The target is an ArsR-family regulatory protein from Thermosyntropha, or possibly one domain of it: MEIVQVLRTLGDKSRLRIVNILREGHLSVGEIEHILELTQSNVSKHLSKLKAAGIINQERRAQWIYYGLNNAIMDKYPLLRELLEKELDKIETCRQDLKKLREYRQRRKLSLET

The starting design is a 64-residue minibinder: MREEIEQLKAARAQLARAFDQFNFVKSELEDAGEDTGTLEELNQVMGNSLDEMDELIREMEAAA

Backbone model:
Amino acid sequence: MEIVQVLRTLGDKSRLRIVNILREGHLSVGEIEHILELTQSNVSKHLSKLKAAGIINQERRAQWIYYGLNNAIMDKYPLLRELLEKELDKIETCRQDLKKLREYRQRRKLSLET
Amino acid sequence: MREEIEQLKAARAQLARAFDQFNFVKSELEDAGEDTGTLEELNQVMGNSLDEMDELIREMEAAA
Repeated sequence: MEIVQVLRTLGDKSRLRIVNILREGHLSVGEIEHILELTQSNVSKHLSKLKAAGIINQERRAQWIYYGLNNAIMDKYPLLRELLEKELDKIETCRQDLKKLREYRQRRKLSLET
Repeated sequence: MREEIEQLKAARAQLARAFDQFNFVKSELEDAGEDTGTLEELNQVMGNSLDEMDELIREMEAAA
């Protein structure tokens, strides 16, 4: 039953896009909104569902909350690790979103070094 | 010698098992009347990956 609920939760394009960019590290709600161009209410709703399904966890860093993939459920279900670590790269939307994330991080890195 | 081909076959077997489990869950959601459109996209991606692995294995075996 747990795996059924997880796949039901991943069966939404916006939630799949969020999970995809979290593959490359923790992100705040604001960063997810910016990169995916989704509204705050949409992102918050989707994060709540992903967290309730155990797919993501949250972490407080000082005054900010960050979200990342939950390694425990990935370790429990090899299906999820195969899907999320390998197969998402074959979806054009997912590749484009990772490109936006990497460009976002590169700009931040350059800004901090100047 | 053939170690690279056997590694690819092992990876293919892992994906095939994941694909079978995925399809079982997707079928249960379809039977329950759920909208599975995004899961259908993932199904197609995984199936294509298996087909590509089969083609690569055949090409590597032919070249060996």

The site on the target has two parts. One runs from M1 to L16, with hydrophobic V4, L7 and L16 alongside charged R8, D12 and K13. The other runs from P78 to I91, mixing L79, L83 and I91 with charged E82, E87 and K90. The binder lays two helices, joined by a loop, across this mostly helical surface. Every structure and binding effect described here is a computational prediction, not a measurement.

## Variant 1: position 18

Q: Should A18S go into the next round of affinity maturation?

A: Yes; it is predicted to boost binding. In the binder's first helix, A18 rests against target L79 and E82. Serine keeps only L79, and binder L15 loses touch with target E87. A small polar group may suit this spot near an acidic residue, but the contacts do not explain the gain. This variant becomes the running best.

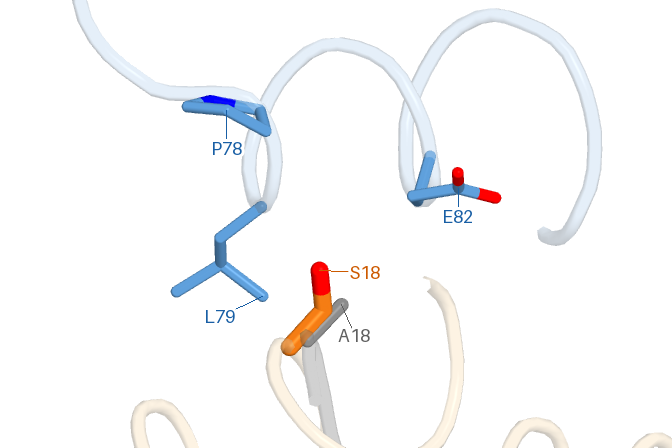
A18S near target P78, L79 and E82, with the old side chain gray, the new one orange and target residues blue. These views use one predicted model apiece and draw its polar contacts as dashes; a bond that most other predictions lack is treated as absent in the text.

## Variant 2: positions 24, 38, 42 and 46

Q: How does F24Q/T38V/L42G/M46G alter the interaction with the target?

A: The predicted interaction is greatly diminished, and the binder cannot be placed reliably. Binder F24 has no regular partner, but in the second helix T38 meets target G11, D12 and K13, L42 meets L16 and L83, and M46 meets L83 and E87. Two glycines remove hydrophobic surface and could loosen the helix, though no single replacement can be blamed. The variant is dropped.

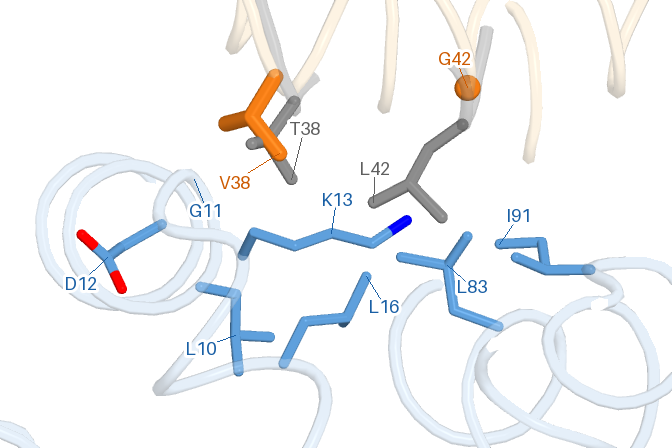
T38V and L42G laid onto the earlier pose, near target G11, D12, K13, L16 and L83.

## Variant 3: positions 18, 22, 34 and 49

Q: Say we engineer S18T/F22Y/E34F/S49N into the binder. Gain, loss, or no real change?

A: A large predicted loss, with no trustworthy model of the complex. All four original residues touch the target: S18 at L79, F22 at L7, L79 and L83, E34 through a salt bridge to R8, and S49 through hydrogen bonds to E87 and K90. Placing a hydroxyl among leucines or removing the salt bridge could each be costly, but the effects cannot be separated. None is kept.

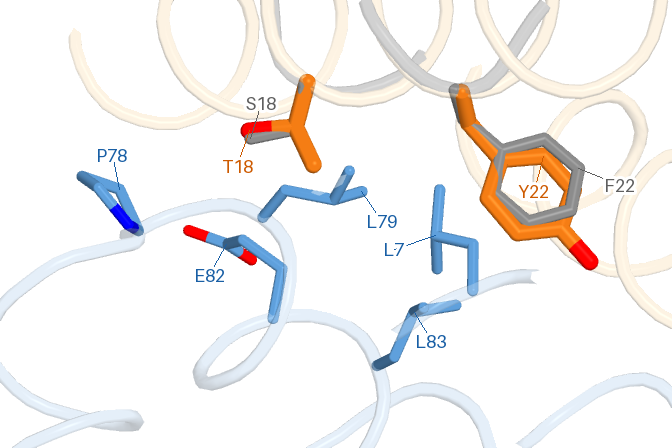
F22Y and S18T laid onto the earlier pose, near target L7, L79, E82 and L83.

## Variant 4: position 52

Q: Does E52R belong in the next round?

A: No; it is expected to undermine binding. E52, in the binder's second helix, only grazes target K90, and arginine finds no lasting partner. Reversing the charge probably turns a weak attraction to that lysine into repulsion. E52 stays.

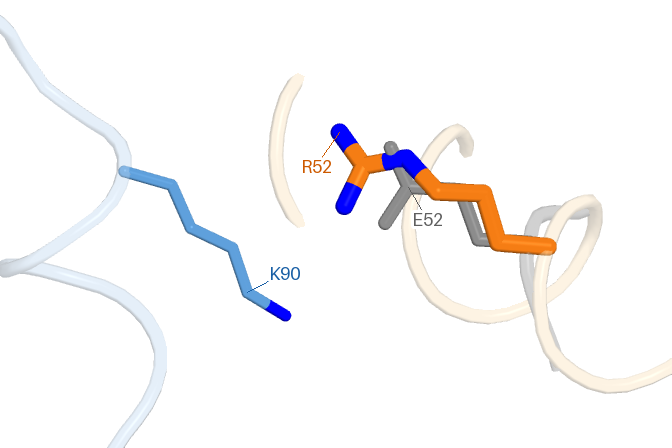
E52R near target K90.

## Variant 5: position 34

Q: What does E34L do to the interaction?

A: The modelled interaction is diminished. From the binder's loop, E34 forms a salt bridge with target R8. Leucine still lies against the arginine but cannot pair with its charge, which likely accounts for the loss. We keep the glutamate.

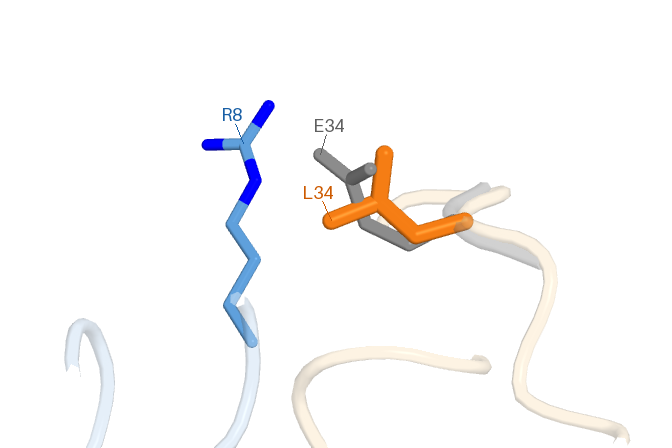
E34L beside target R8.

## Variant 6: position 41

Q: Suppose we make E41D. Gain, loss, or no real change?

A: A predicted loss. E41, in the binder's second helix, forms a salt bridge with target K13, whereas aspartate holds no contact. Binder F22 and M46 also slip away from target L83. The charge is the same but the side chain is one carbon shorter, so reach appears to matter. E41 stays.

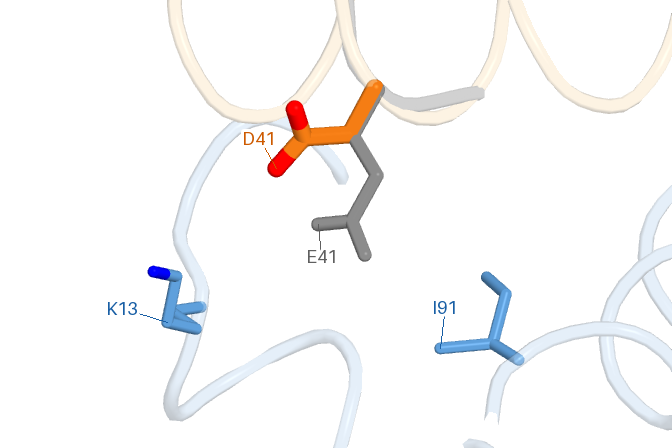
E41D near target K13 and I91.

## Variant 7: position 18

Q: Should S18Y go forward?

A: No; it is predicted to weaken binding. Serine touches target L79, while tyrosine spreads over P78, L79 and E82, and binder E41 picks up target I91. Broader contact need not mean a better fit. Since alanine and serine both do better here, the position seems to prefer a small side chain, and S18 stays.

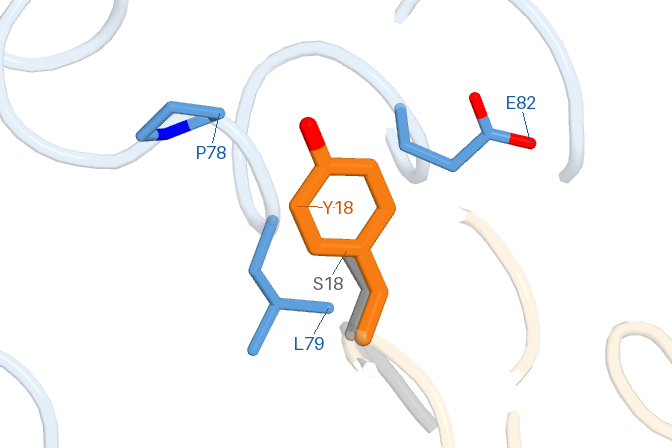
S18Y beside target P78, L79 and E82.

## Variant 8: position 38

Q: How does T38V alone alter the interaction?

A: The computed interaction is enhanced. Threonine sits against target G11 and D12 and hydrogen-bonds to the backbone of K13. Valine gives up that bond but nestles against all three. The two side chains have nearly the same shape, so a snug nonpolar fit is probably worth more here than the hydroxyl. T38V joins the running best, a reminder that a helpful replacement can hide in a poor combination such as variant 2.

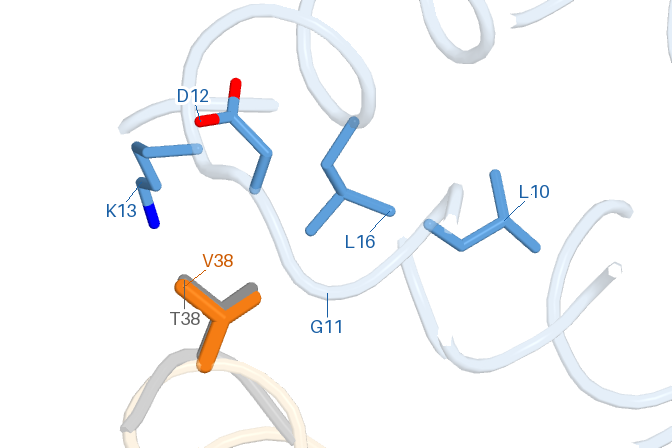
T38V beside target G11, D12 and K13.

## Variant 9: position 26

Q: Say we introduce K26F. Gain, loss, or no real change?

A: A predicted loss. Neither side chain at this position in the binder's first helix stays in touch with the target, and although binder E41 gains target I91, the contacts do not explain the result. Trading a charge for an aromatic ring may be unfavorable for the binder itself. K26 stays.

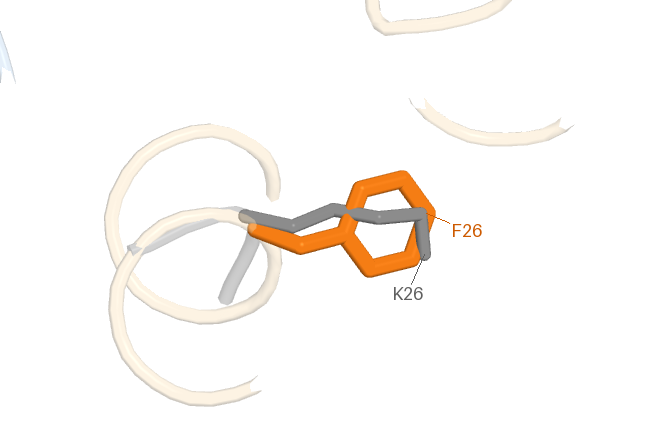
K26F, with no target residue close enough to draw.

## Variant 10: position 43

Q: Should N43Q go into the next round?

A: Yes; it is expected to boost binding. Neither amide makes a lasting contact with the target, so the interface offers no explanation. Glutamine generally favors helices more than asparagine does, and may steady the binder's second helix between L42 and V45. N43Q joins the running best.

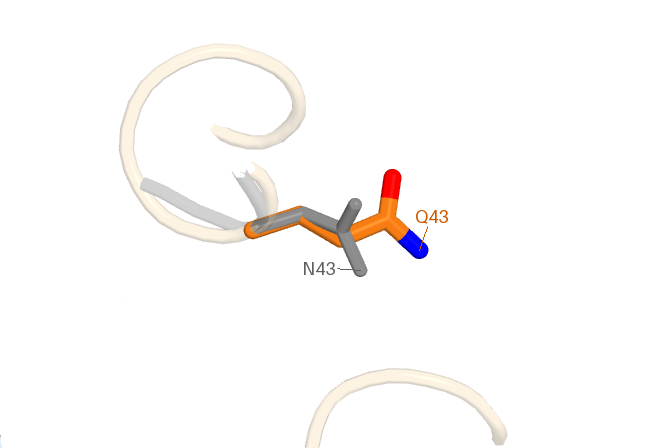
N43Q, with no target residue close enough to draw.

## Variant 11: position 42

Q: What does L42F do to the interaction?

A: The predicted interaction is greatly diminished. Binder L42 rests on target L16, and phenylalanine reaches L83, L88 and I91 as well. Meanwhile, binder L39 loses target L7 and binder V45 loses target I91. The ring seems too bulky, making its own contacts at its neighbors' expense. We keep the leucine.

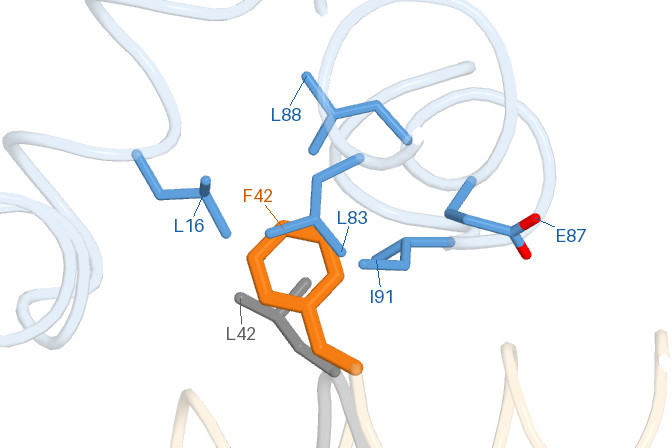
L42F among target L16, L83, L88 and I91.

## Variant 12: position 27

Q: Suppose we make S27G. Gain, loss, or no real change?

A: No real change is predicted. Neither residue engages the target, and the binder's first helix apparently tolerates a flexible glycine at this point. The running best keeps S27.

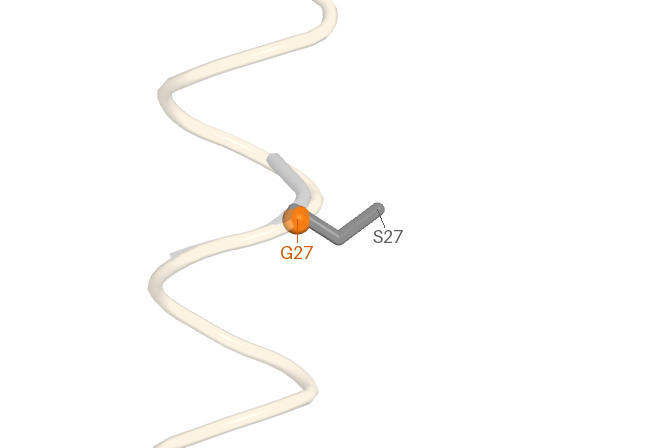
S27G, with no target residue close enough to draw.

## Variant 13: positions 22, 25, 34 and 41

Q: Should F22L/V25L/E34M/E41D go forward?

A: No; it is predicted to undermine binding severely, leaving the binder's placement uncertain. Binder F22 and V25 cover a hydrophobic patch of target V4, L7, L79 and L83, while E34 and E41 pair with target R8 and K13. These replacements reshape the packing and put both salt bridges at risk. E41D was unfavorable alone, but its share of this loss is unknown.

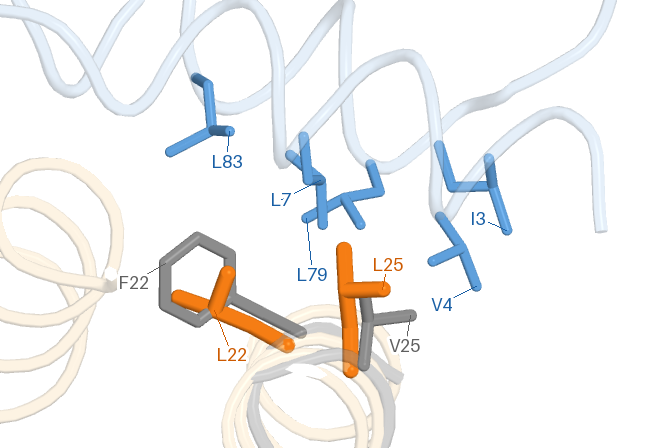
F22L and V25L laid onto the earlier pose, near target V4, L7, L79 and L83.

## Variant 14: position 25

Q: How does V25A alter the interaction?

A: It leaves the modelled interaction essentially unaltered. In the binder's first helix, valine touches target V4 and L7, and alanine keeps only V4. The lost contact may matter little, or alanine's preference for helices may offset it. The running best keeps V25.

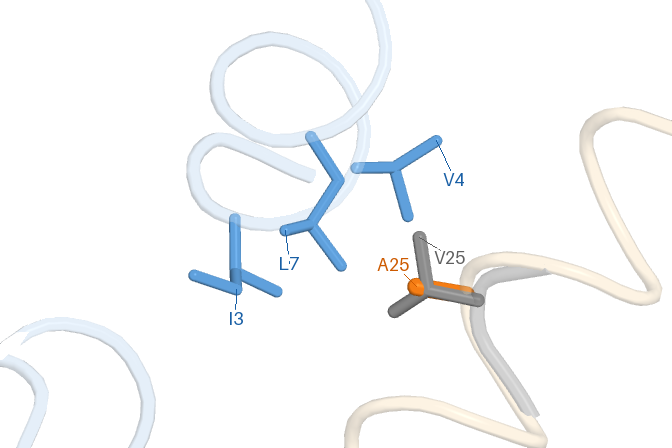
V25A beside target V4 and L7.

## Variant 15: positions 23, 38, 45 and 51

Q: Say we engineer in N23D/V38E/V45A/D51A. Gain, loss, or no real change?

A: A large predicted loss, with no dependable binding arrangement. Binder N23 and D51 have no regular target partners. V38E, however, brings a negative charge up against target G11 and acidic D12, and V45A shrinks a side chain that meets target E87, K90 and I91. These two are plausible causes, though neither is tested alone. The variant is dropped.

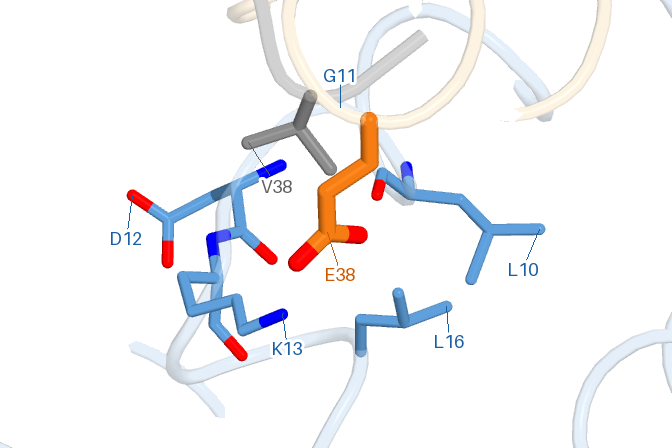
V38E laid onto the earlier pose, near target G11, D12 and K13.

## Variant 16: positions 25, 28, 31 and 44

Q: Should V25A/E28L/D31A/Q44K go into the next round?

A: Yes; together they are predicted to boost binding. A25 again keeps target V4 and lets go of L7. Binder E28 has no partner, whereas L28 brushes target V4, and positions 31 and 44 stay out of contact before and after. V25A alone was neutral, so the gain probably involves the others, perhaps through a little more hydrophobic cover, steadier helices or less negative charge. None can be credited individually, and all four join the running best.

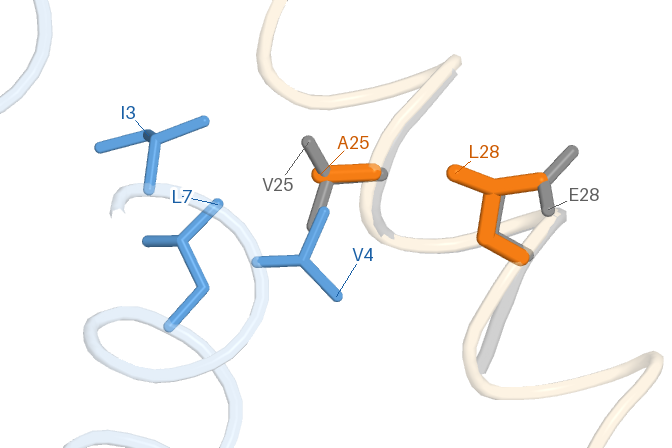
V25A and E28L near target I3, V4 and L7.

## The resulting design

The best design overall carries A18S/V25A/E28L/D31A/T38V/N43Q/Q44K. Its interface is modelled with confidence, and it is predicted to bind far better than the starting design.

Its sequence is: MREEIEQLKAARAQLARSFDQFNFAKSLLEAAGEDTGVLEELQKVMGNSLDEMDELIREMEAAA

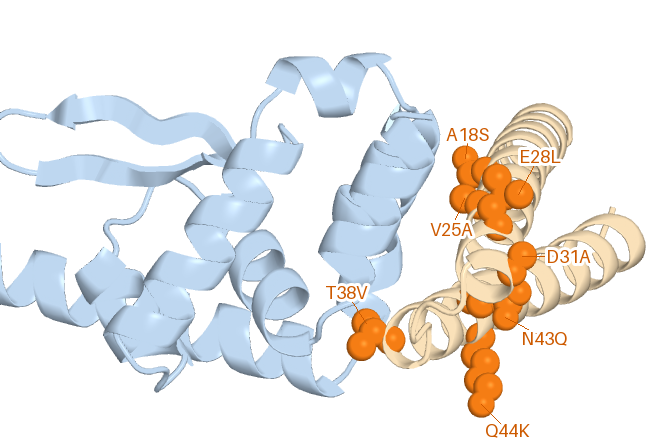
The final complex, with the target pale blue, the binder pale orange and side chains that differ from the start as orange spheres.

## What this target wants

On the binder's first helix, the predictions favor a small residue, serine, at 18, against target L79 and E82. Beside it, binder Q21 meets target L79 and F22 spans L7 and L79, while A25 and L29 cover target V4, with L29 also reaching R8. Valine and alanine serve about equally at 25.

On the second helix, they favor modestly sized aliphatic side chains: valine at 38 against target G11, D12 and K13, and leucine at 42 against target L16. Binder L39 meets target L7 and G11, V45 and M46 lie along target E87, and S49 hydrogen-bonds to target E87 and K90, although these four positions are never varied alone.

Near the target's R8, K13 and K90, the predictions favor keeping glutamate at binder positions 34, 41 and 52, even though the final model shows only E34 in steady contact, without a clear salt bridge. Positions away from the target count too, with glutamine favored at 43. The predictions argue against aromatic rings at 18, 26 and 42, leucine at 34, a shorter acid at 41, arginine at 52, and replacing several interface residues at once.